Reading side-chain changes in a minibinder against a Streptomyces DUF2690 protein

The target is a DUF2690 domain-containing protein from an unclassified Streptomyces, possibly just one domain of it: VAVSRWVMVSGRGAQRIASGLRPDTITQRETATGAWVELRHSRICGTTWARMWGGRIGDRIEFVVPGRAGSAHAAEVGNAVEADTYVYTMMAVTAPGTAVRACFLPAGTDTGKRECFDGRVT

The starting design is a 93-residue minibinder: MKENYEFYVEDQESMMLVVYDLLGLLKKLKKKGKKFTVNATFKIPDKYVKLLIKLFSENSPELLKGYKIEYSKKSYNKDGIDYADLTIKITPK

This is the structural model for those sequences.
Amino acid sequence: VAVSRWVMVSGRGAQRIASGLRPDTITQRETATGAWVELRHSRICGTTWARMWGGRIGDRIEFVVPGRAGSAHAAEVGNAVEADTYVYTMMAVTAPGTAVRACFLPAGTDTGKRECFDGRVT
Amino acid sequence: MKENYEFYVEDQESMMLVVYDLLGLLKKLKKKGKKFTVNATFKIPDKYVKLLIKLFSENSPELLKGYKIEYSKKSYNKDGIDYADLTIKITPK
């Protein structure tokens, strides 16, 4: 898993290195097709999103904050490289206590059920 | 007031996090009420540059009202991988 770092240089000479800046997984689920979908949260940034690994080309995930218009974000496994790595939705700003939802949509129009699960930002 | 930031980006999740971190820092600067200048440099794989600019530009217009935003990119290849130093310069109009 990649680690974000940053260094701030100000007129006061301060430096900040955010080492170990690792999001938390609120909850995760294995789908019927064997993919793993996670609800991820950054306390530092105050954001939440979904990611998936083990998906097949055409598999999709959706992230939403229930009851918030315009909060939906989606991502699809678009190629073989993405099928072999994580796929991420865009982030939403979320305060502690916010209910969030991830859904998995398997590839194909005639197959597989949409699988959804909820989490709560801590 | 002048602030310089340097961000290291290794994947899409990290890119999104550092953009939101920068937006949070800018929000804090706006709350102080004084004019500011920010230079933020992102050291990233080139493939994320367009998404980074899109994410920042979609989330910054109201926040940075009264400021000029300039993007510049210096691209290079290292060990067969295309990288960029993307700089966002934010100055008062």
């Amino acid at each position: 898993v990649a680690v974000s770092r940053w260094v701030m240089v100000s007129g006061r000479g301060a430096q900040r290195i955010a080492s170990g800046l690792r999001p938390d997984t609120i909850t995760q689920r294995e789908t019927a097709t064997g993919a793993w979908v996670e609800l991820r949260h950054s306390r530092i940034c105050g954001t939440t999103w979904a990611r998936m690994w083990g998906g097949r080309i055409g598999d999709r995930i959706e992230f939403v904050v229930p009851g918030r218009a315009g909060s939906a974000h989606a991502a699809e496994v678009g190629n073989a490289v993405e099928a072999d790595t994580y796929v991420y939705t865009m982030m939403a700003v979320t305060a502690p206590g916010t209910a969030v939802r991830a859904c998995f949509l398997p590839a194909g129009t005639d197959t597989g059920k949409r699988e959804c699960f909820d989490g709560r930002v801590t | 007031m002048k602030e310089n930031y340097e961000f290291y980006v290794e994947d899409q999740e990290s890119m999104m996090l550092v953009v939101y971190d920068l937006l949070g820092l800018l929000k804090k600067l706006k709350k102080k009420g004084k004019k500011f200048t920010v230079n933020a440099t992102f050291k990233i794989p080139d493939k994320y540059v367009k998404l980074l600019i899109k994410l920042f530009s979609e989330n910054s217009p109201e926040l940075l009202k009264g400021y000029k935003i300039e993007y510049s990119k210096k691209s290079y290849n290292k060990d067969g991988i295309d990288y960029a130093d993307l700089t966002i310069k934010i100055t008062p109009k």

The binder's first helix lies across a site that combines the target's basic R40 and R51 with a largely nonpolar surface around P23, C45, W49, Y88, M90 and M91. Its second helix reaches the target's M90, and its first strand runs near the target's N-terminus. Nothing here is measured in a lab: structures and outcomes alike are computed.

1. The first change is V18S, in the binder's first helix, where valine rests against the target's S4. Bottom line on V18S: improved predicted binding. The serine has no steady partner on the target, so the contacts do not explain the gain, though they suggest that the valine's contact is dispensable. This candidate becomes the running best.

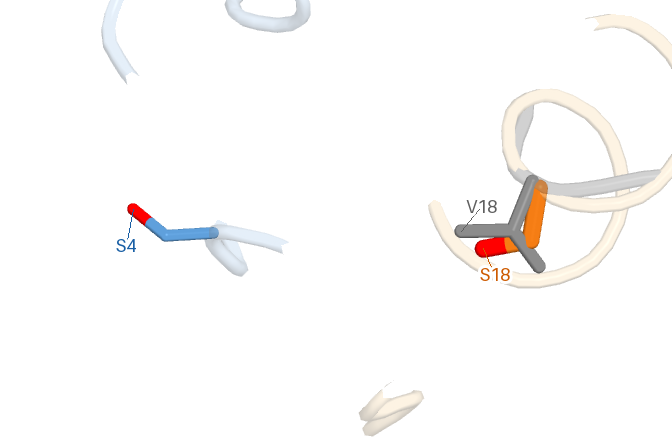
V18S beside the target's S4, with the old side chain in gray, the new one in orange and target residues in blue. Here and below, any dashes link polar atoms that lie close in one sampled model; the text goes by what most predictions agree on, which may be fewer bonds.

2. E3K reverses a charge on the binder's first strand, where glutamate only grazes the target's S10. Seemingly, the variant's predicted affinity is about the same as that of the running best. The lysine makes no lasting contact, and charge probably matters little at so loosely engaged a position. E3 stays.

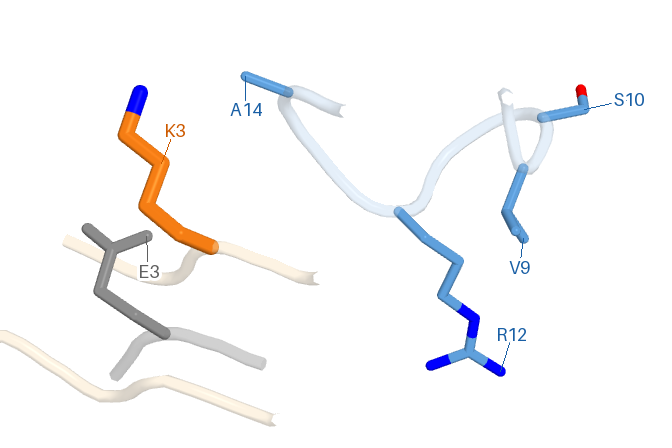
E3K with the target's V9, S10, R12 and A14.

3. This candidate combines E10K, in a binder loop, with D21Y, in the first helix. E10 brushes the target's V3, while D21 lightly meets its I17, I44 and C45. What the pair does to predicted binding is improve it greatly. The pose shifts, and Y21 settles against the target's I17, L21 and I44, while K10 only skims its S19. The binder's N4 and Y5 also gain contacts with the target's A14 and Q15, including a backbone hydrogen bond from N4 to Q15. An aromatic ring plausibly suits that aliphatic patch better than a carboxylate, but the changes arrive together and neither can claim the credit. Both are carried forward.

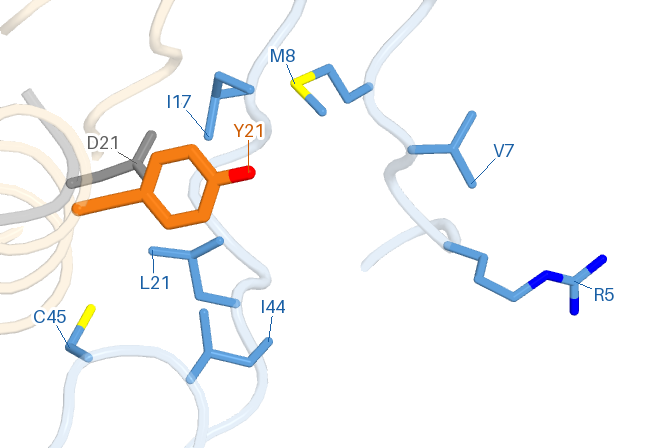
D21Y with the target's R5, V7, M8, I17, L21, I44 and C45.

4. L51E puts an acid in the binder's second helix, where leucine lightly touches the target's M90. The variant is predicted to bind less strongly than the running best. Glutamate keeps the faint contact, but a charged group is probably a poorer neighbor for methionine than leucine is. L51 is retained.

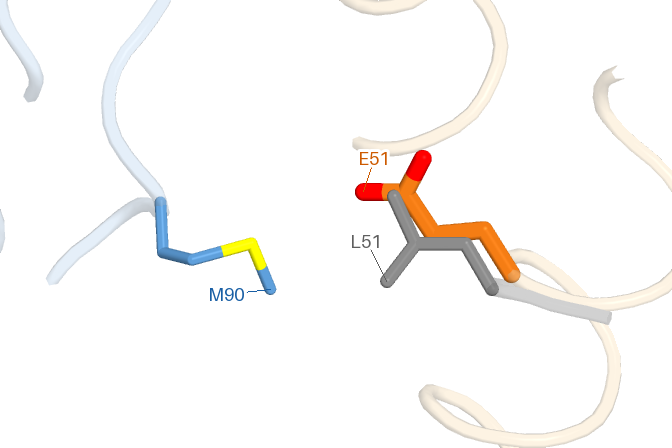
L51E next to the target's M90.

5. D11S and M16H come together. The binder's loop residue D11 grazes the target's Y88, and M16, in the first helix, lies against the target's M90 and M91. The short version for this pair: much worse predicted binding. S11 has no steady contact, while H16 still meets both methionines. The small visible difference does not account for the loss, and the cost cannot be divided between the changes. Neither is kept.

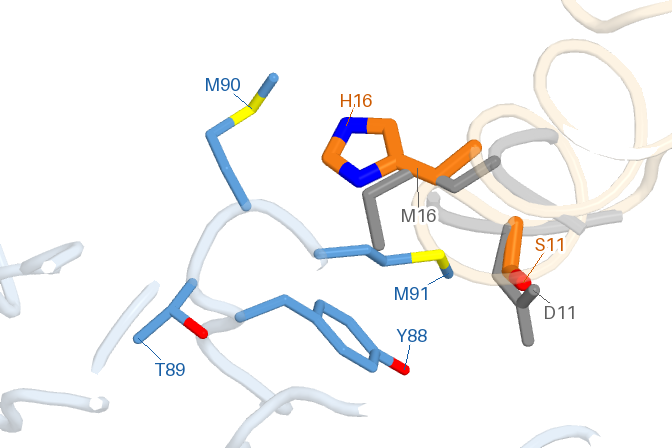
M16H and D11S with the target's Y88, T89, M90 and M91.

6. Y8E alters the binder's first strand, where Y8 contacts the target's R16 and A18 and forms backbone hydrogen bonds with its I17 and S19. As far as predicted binding goes, Y8E is roughly neutral. Glutamate gives up those contacts and only brushes the target's V3 and S4. Losing so much at so little cost suggests that this strand pairing contributes little. Y8 remains.

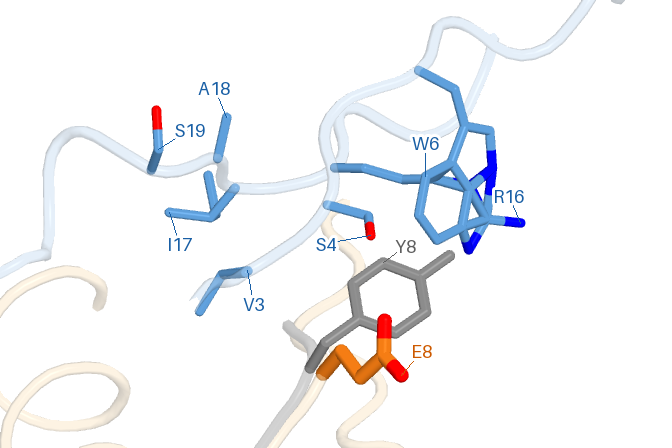
Y8E with the target's V3, S4, W6, R16, I17, A18 and S19.

7. L17W enlarges a residue of the binder's first helix that nestles among the target's L21, P23, C45, W49 and M91. Bottom line on L17W: far poorer predicted binding. The variant has no reliable placement on the target, so new contacts cannot be read. The pocket probably fits leucine closely and cannot accommodate an indole ring. Leucine stays.

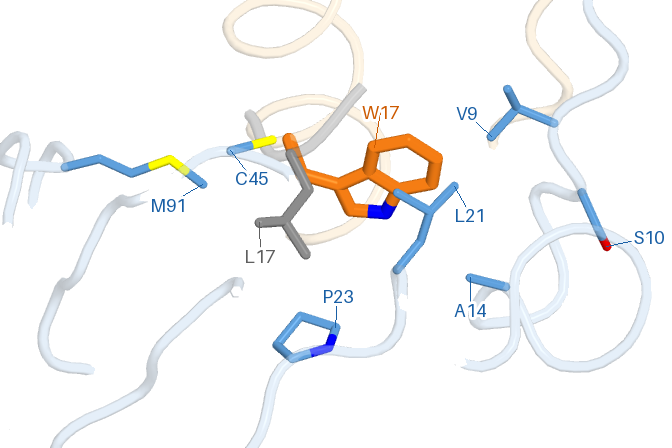
L17W with the target's V9, S10, A14, L21, P23, C45 and M91.

8. Y21N replaces the binder tyrosine that lies against the target's I17, L21 and I44. The variant's computed affinity appears lower than that of the running best. Asparagine makes only glancing contact with the target's I44 and C45, much as the original aspartate did. With position 21 now changed alone, there is better reason to think that this patch favors a large, mostly nonpolar side chain. Y21 is kept.

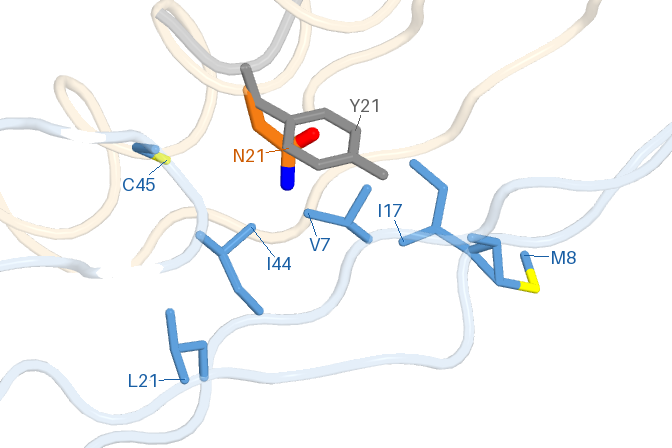
Y21N with the target's V7, M8, I17, L21, I44 and C45.

9. L55Q changes a leucine of the binder's second helix that leans on the target's M90. Its predicted effect is to reduce binding relative to the running best. Glutamine still reaches M90, but the contacts of the binder's N4 and Y5 with the target's A14 and Q15 disappear, backbone hydrogen bond included. A polar amide may cover methionine less well and subtly alter how the binder sits. The change is dropped.

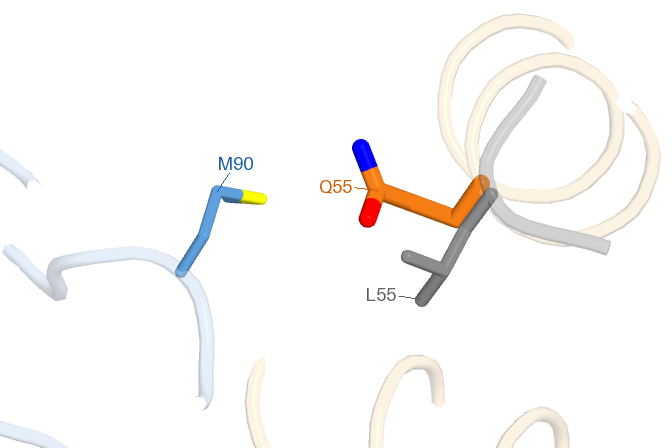
L55Q next to the target's M90.

10. L17V shortens the binder leucine held among the target's L21, P23, C45, W49 and M91. This variant is expected to bind much less strongly than the running best. Of those partners, valine reaches only M91. The pose shifts, bringing the binder's M16 against the target's W49 and breaking the backbone hydrogen bond between the binder's E6 and the target's I17. Valine probably underfills the pocket, and its branching near the backbone suits a helix less well. L17 stays.

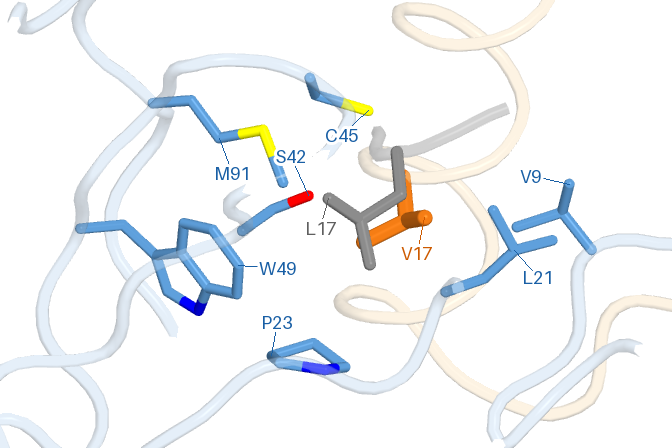
L17V with the target's V9, L21, P23, S42, C45, W49 and M91.

11. D11L makes a binder loop residue nonpolar where aspartate just brushes the target's Y88. The short version for D11L: predicted binding is far weaker. No dependable bound arrangement emerges, and the faint original contact cannot explain that. Aspartate just ahead of a helix often stabilizes its first turn, so D11 may help position the first helix, a role that D11S could also have disturbed. D11 is retained.

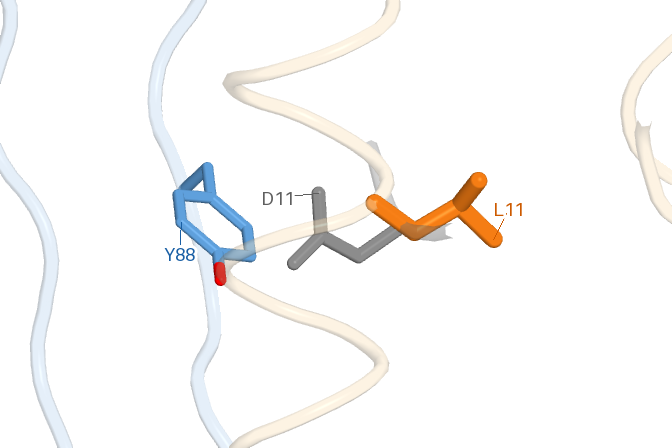
D11L, laid onto the earlier design's pose, beside the target's Y88.

12. L51Q places an uncharged polar side chain where the binder's leucine lightly meets the target's M90. For predicted binding, L51Q is detrimental. Glutamine holds no steady contact with the target. Since glutamate also does worse, charge alone is an unlikely cause: leucine's nonpolar character seems to matter, either beside M90 or within the binder's own fold. The running best is unchanged.

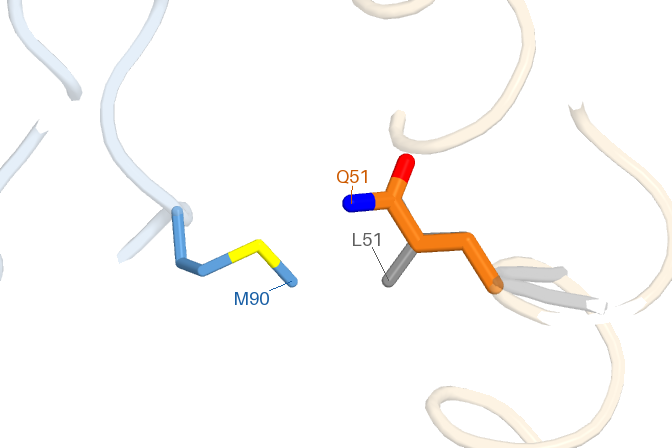
L51Q next to the target's M90.

13. E6D shortens an acid on the binder's first strand. E6 contacts the target's R16 and makes backbone hydrogen bonds with its Q15 and I17. Bottom line on E6D: predicted binding essentially unaffected. D6 instead bonds to the backbone of the target's M8, while the binder's F7 and Y8 lose contact with the target's I17 and R16, respectively. This strand seems able to trade partners at little cost. E6 remains.

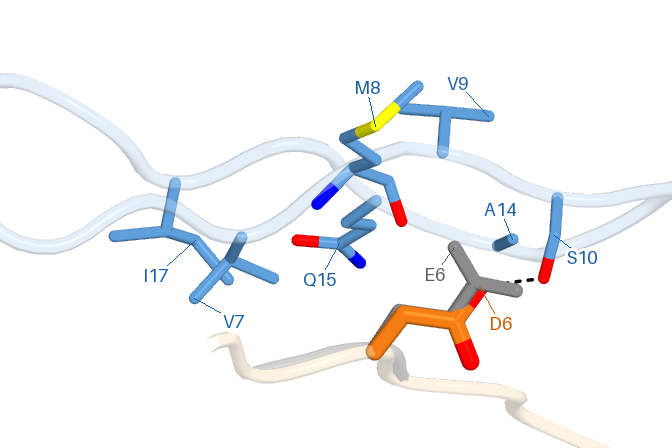
E6D with the target's V7, M8, V9, S10, A14, Q15 and I17.

14. E13N removes a charge from the binder's first helix. E13 forms salt bridges with the target's R40 and R51, hydrogen-bonds to its W49, and lies against W49 and Y88. The variant's modelled affinity appears far lower than that of the running best. It finds no convincing position on the target. Shorter and neutral, asparagine presumably cannot replace a carboxylate that reaches both the arginines and the tryptophan. E13 stays.

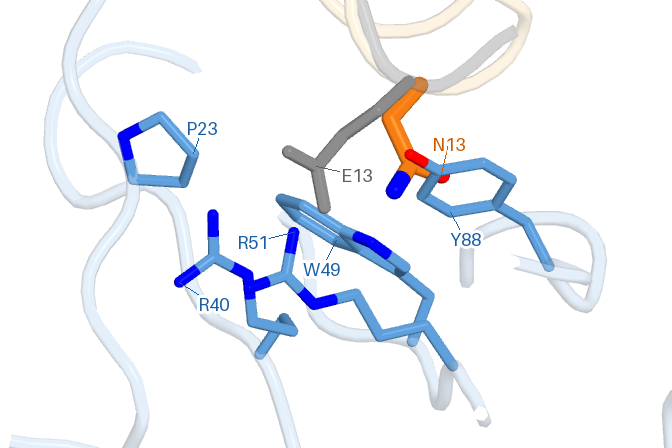
E13N, laid onto the earlier design's pose, with the target's P23, R40, W49, R51 and Y88.

15. M16Q exchanges a methionine of the binder's first helix, in contact with the target's M90 and M91, for a polar residue of similar length. What this does to predicted binding is improve it. Glutamine keeps those contacts and adds hydrogen bonds to the backbone of the target's T89 and M91. Its flexible stem probably preserves the fit while its amide satisfies exposed backbone groups. Histidine, tried only alongside D11S, shows no such bonds. This candidate becomes the running best.

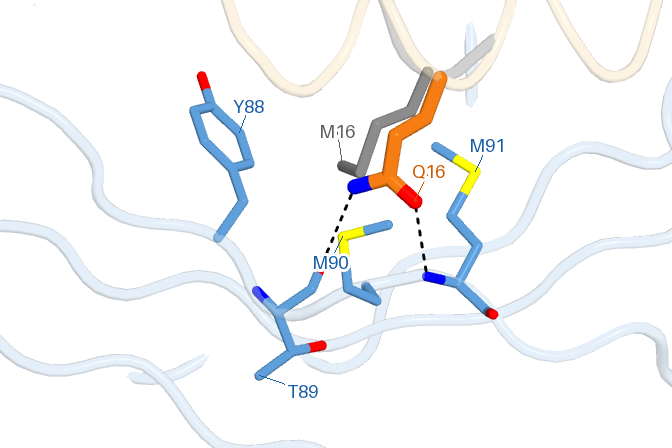
M16Q with the target's Y88, T89, M90 and M91.

16. D11F brings an aromatic ring to the binder loop where aspartate skims the target's Y88. The variant is predicted to bind far less strongly than the running best. As with leucine, no trustworthy complex results. The candidates with serine, leucine or phenylalanine here all fare badly, which fits a role for D11 in shaping the loop and helix start, although the target contacts cannot confirm it. Aspartate is kept.

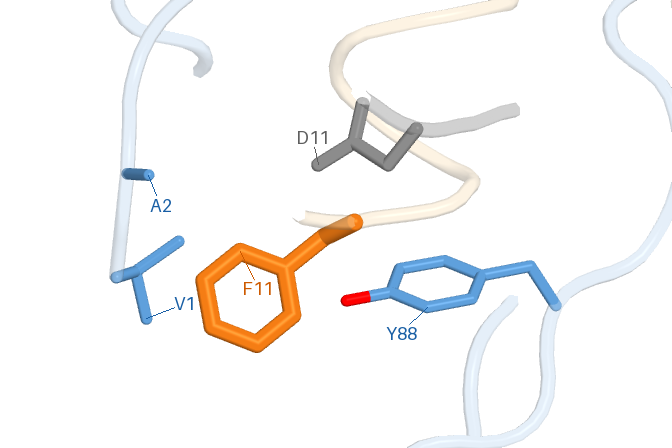
D11F with the target's V1, A2 and Y88.

17. L17M substitutes a similarly sized, unbranched side chain for the binder leucine, which now contacts the target's P23, C45, W49 and M91. The short version for L17M: worse predicted binding. Methionine keeps all those partners, and the binder's F7 and Y8 even gain contacts with the target's W6 and V7, respectively, so lost contacts are not the explanation. The loss is milder than with tryptophan or valine, suggesting that size matters most and leucine's shape refines the fit. L17 stays.

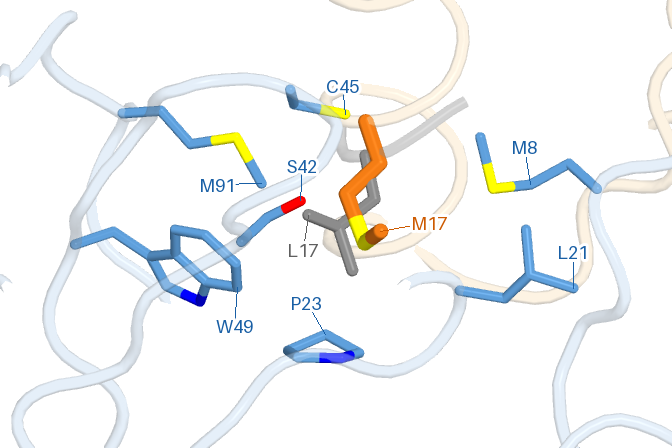
L17M with the target's M8, L21, P23, S42, C45, W49 and M91.

18. E13A trims the binder glutamate that pairs with the target's R40 and R51, hydrogen-bonds to W49 and touches Y88. As far as predicted binding goes, E13A is detrimental. Alanine retains only the Y88 contact, and the binder's L17 loses touch with the target's P23. The missing carboxylate is again the likely cause. Alanine may cost less than asparagine because it better supports a helix. The change is not kept.

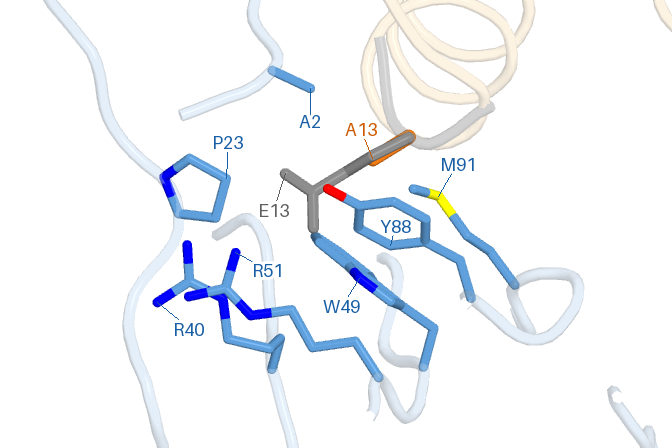
E13A with the target's A2, P23, R40, W49, R51, Y88 and M91.

19. Y8I puts a branched aliphatic residue on the binder's first strand, where tyrosine now only grazes the target's R5. Bottom line on Y8I: predicted binding about the same. Isoleucine makes similarly slight contact with the target's V7. With aromatic, acidic and aliphatic residues all tolerated, this position seems to matter little to the interface. Y8 remains.

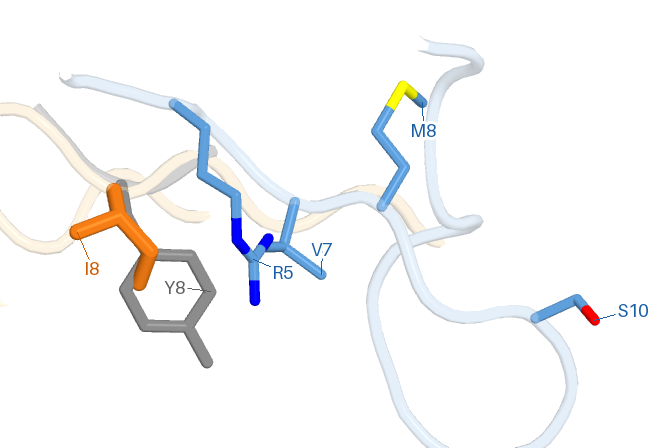
Y8I with the target's R5, V7, M8 and S10.

The best design overall is candidate 15, carrying E10K, M16Q, V18S and D21Y. It is predicted to bind far better than the starting design, with a confidently modelled interface. Its sequence is: MKENYEFYVKDQESMQLSVYYLLGLLKKLKKKGKKFTVNATFKIPDKYVKLLIKLFSENSPELLKGYKIEYSKKSYNKDGIDYADLTIKITPK

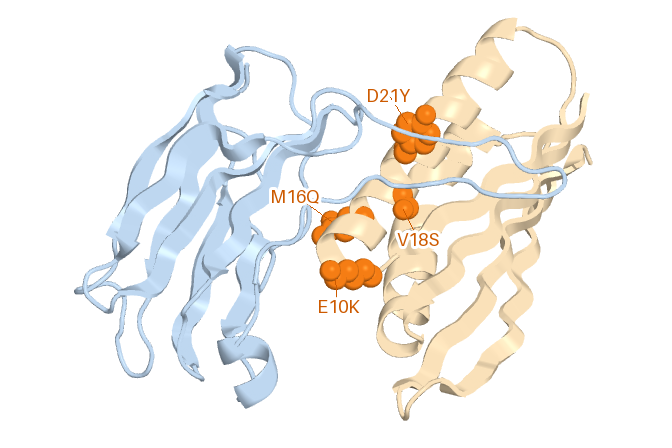
The whole final complex, with the target in pale blue, the binder in pale orange and side chains that differ from the start as orange spheres.

The predictions favor a binder whose first helix carries the interface. They call for glutamate at binder position 13, facing the target's R40, R51 and W49, and leucine at 17, fitted among the target's P23, C45, W49 and M91. Glutamine at 16 is favored where it can reach the backbone of the target's T89 and M91, and tyrosine at 21 covers the target's I17, L21, I44 and C45. The binder's Q12 and Y20 also touch the target, at Y88 and around M91 respectively, but are untested.

Around that helix, the predictions favor leucines at binder positions 51 and 55 beside the target's M90, aspartate at 11, and serine over valine at 18. K10 has no demonstrated benefit of its own, and strand positions 3, 6 and 8 tolerate the changes tried. The changes to avoid are neutralizing the binder's E13, resizing or reshaping L17, shrinking Y21 to a small polar residue, making L51 or L55 polar, and putting a hydrophobic side chain in place of D11.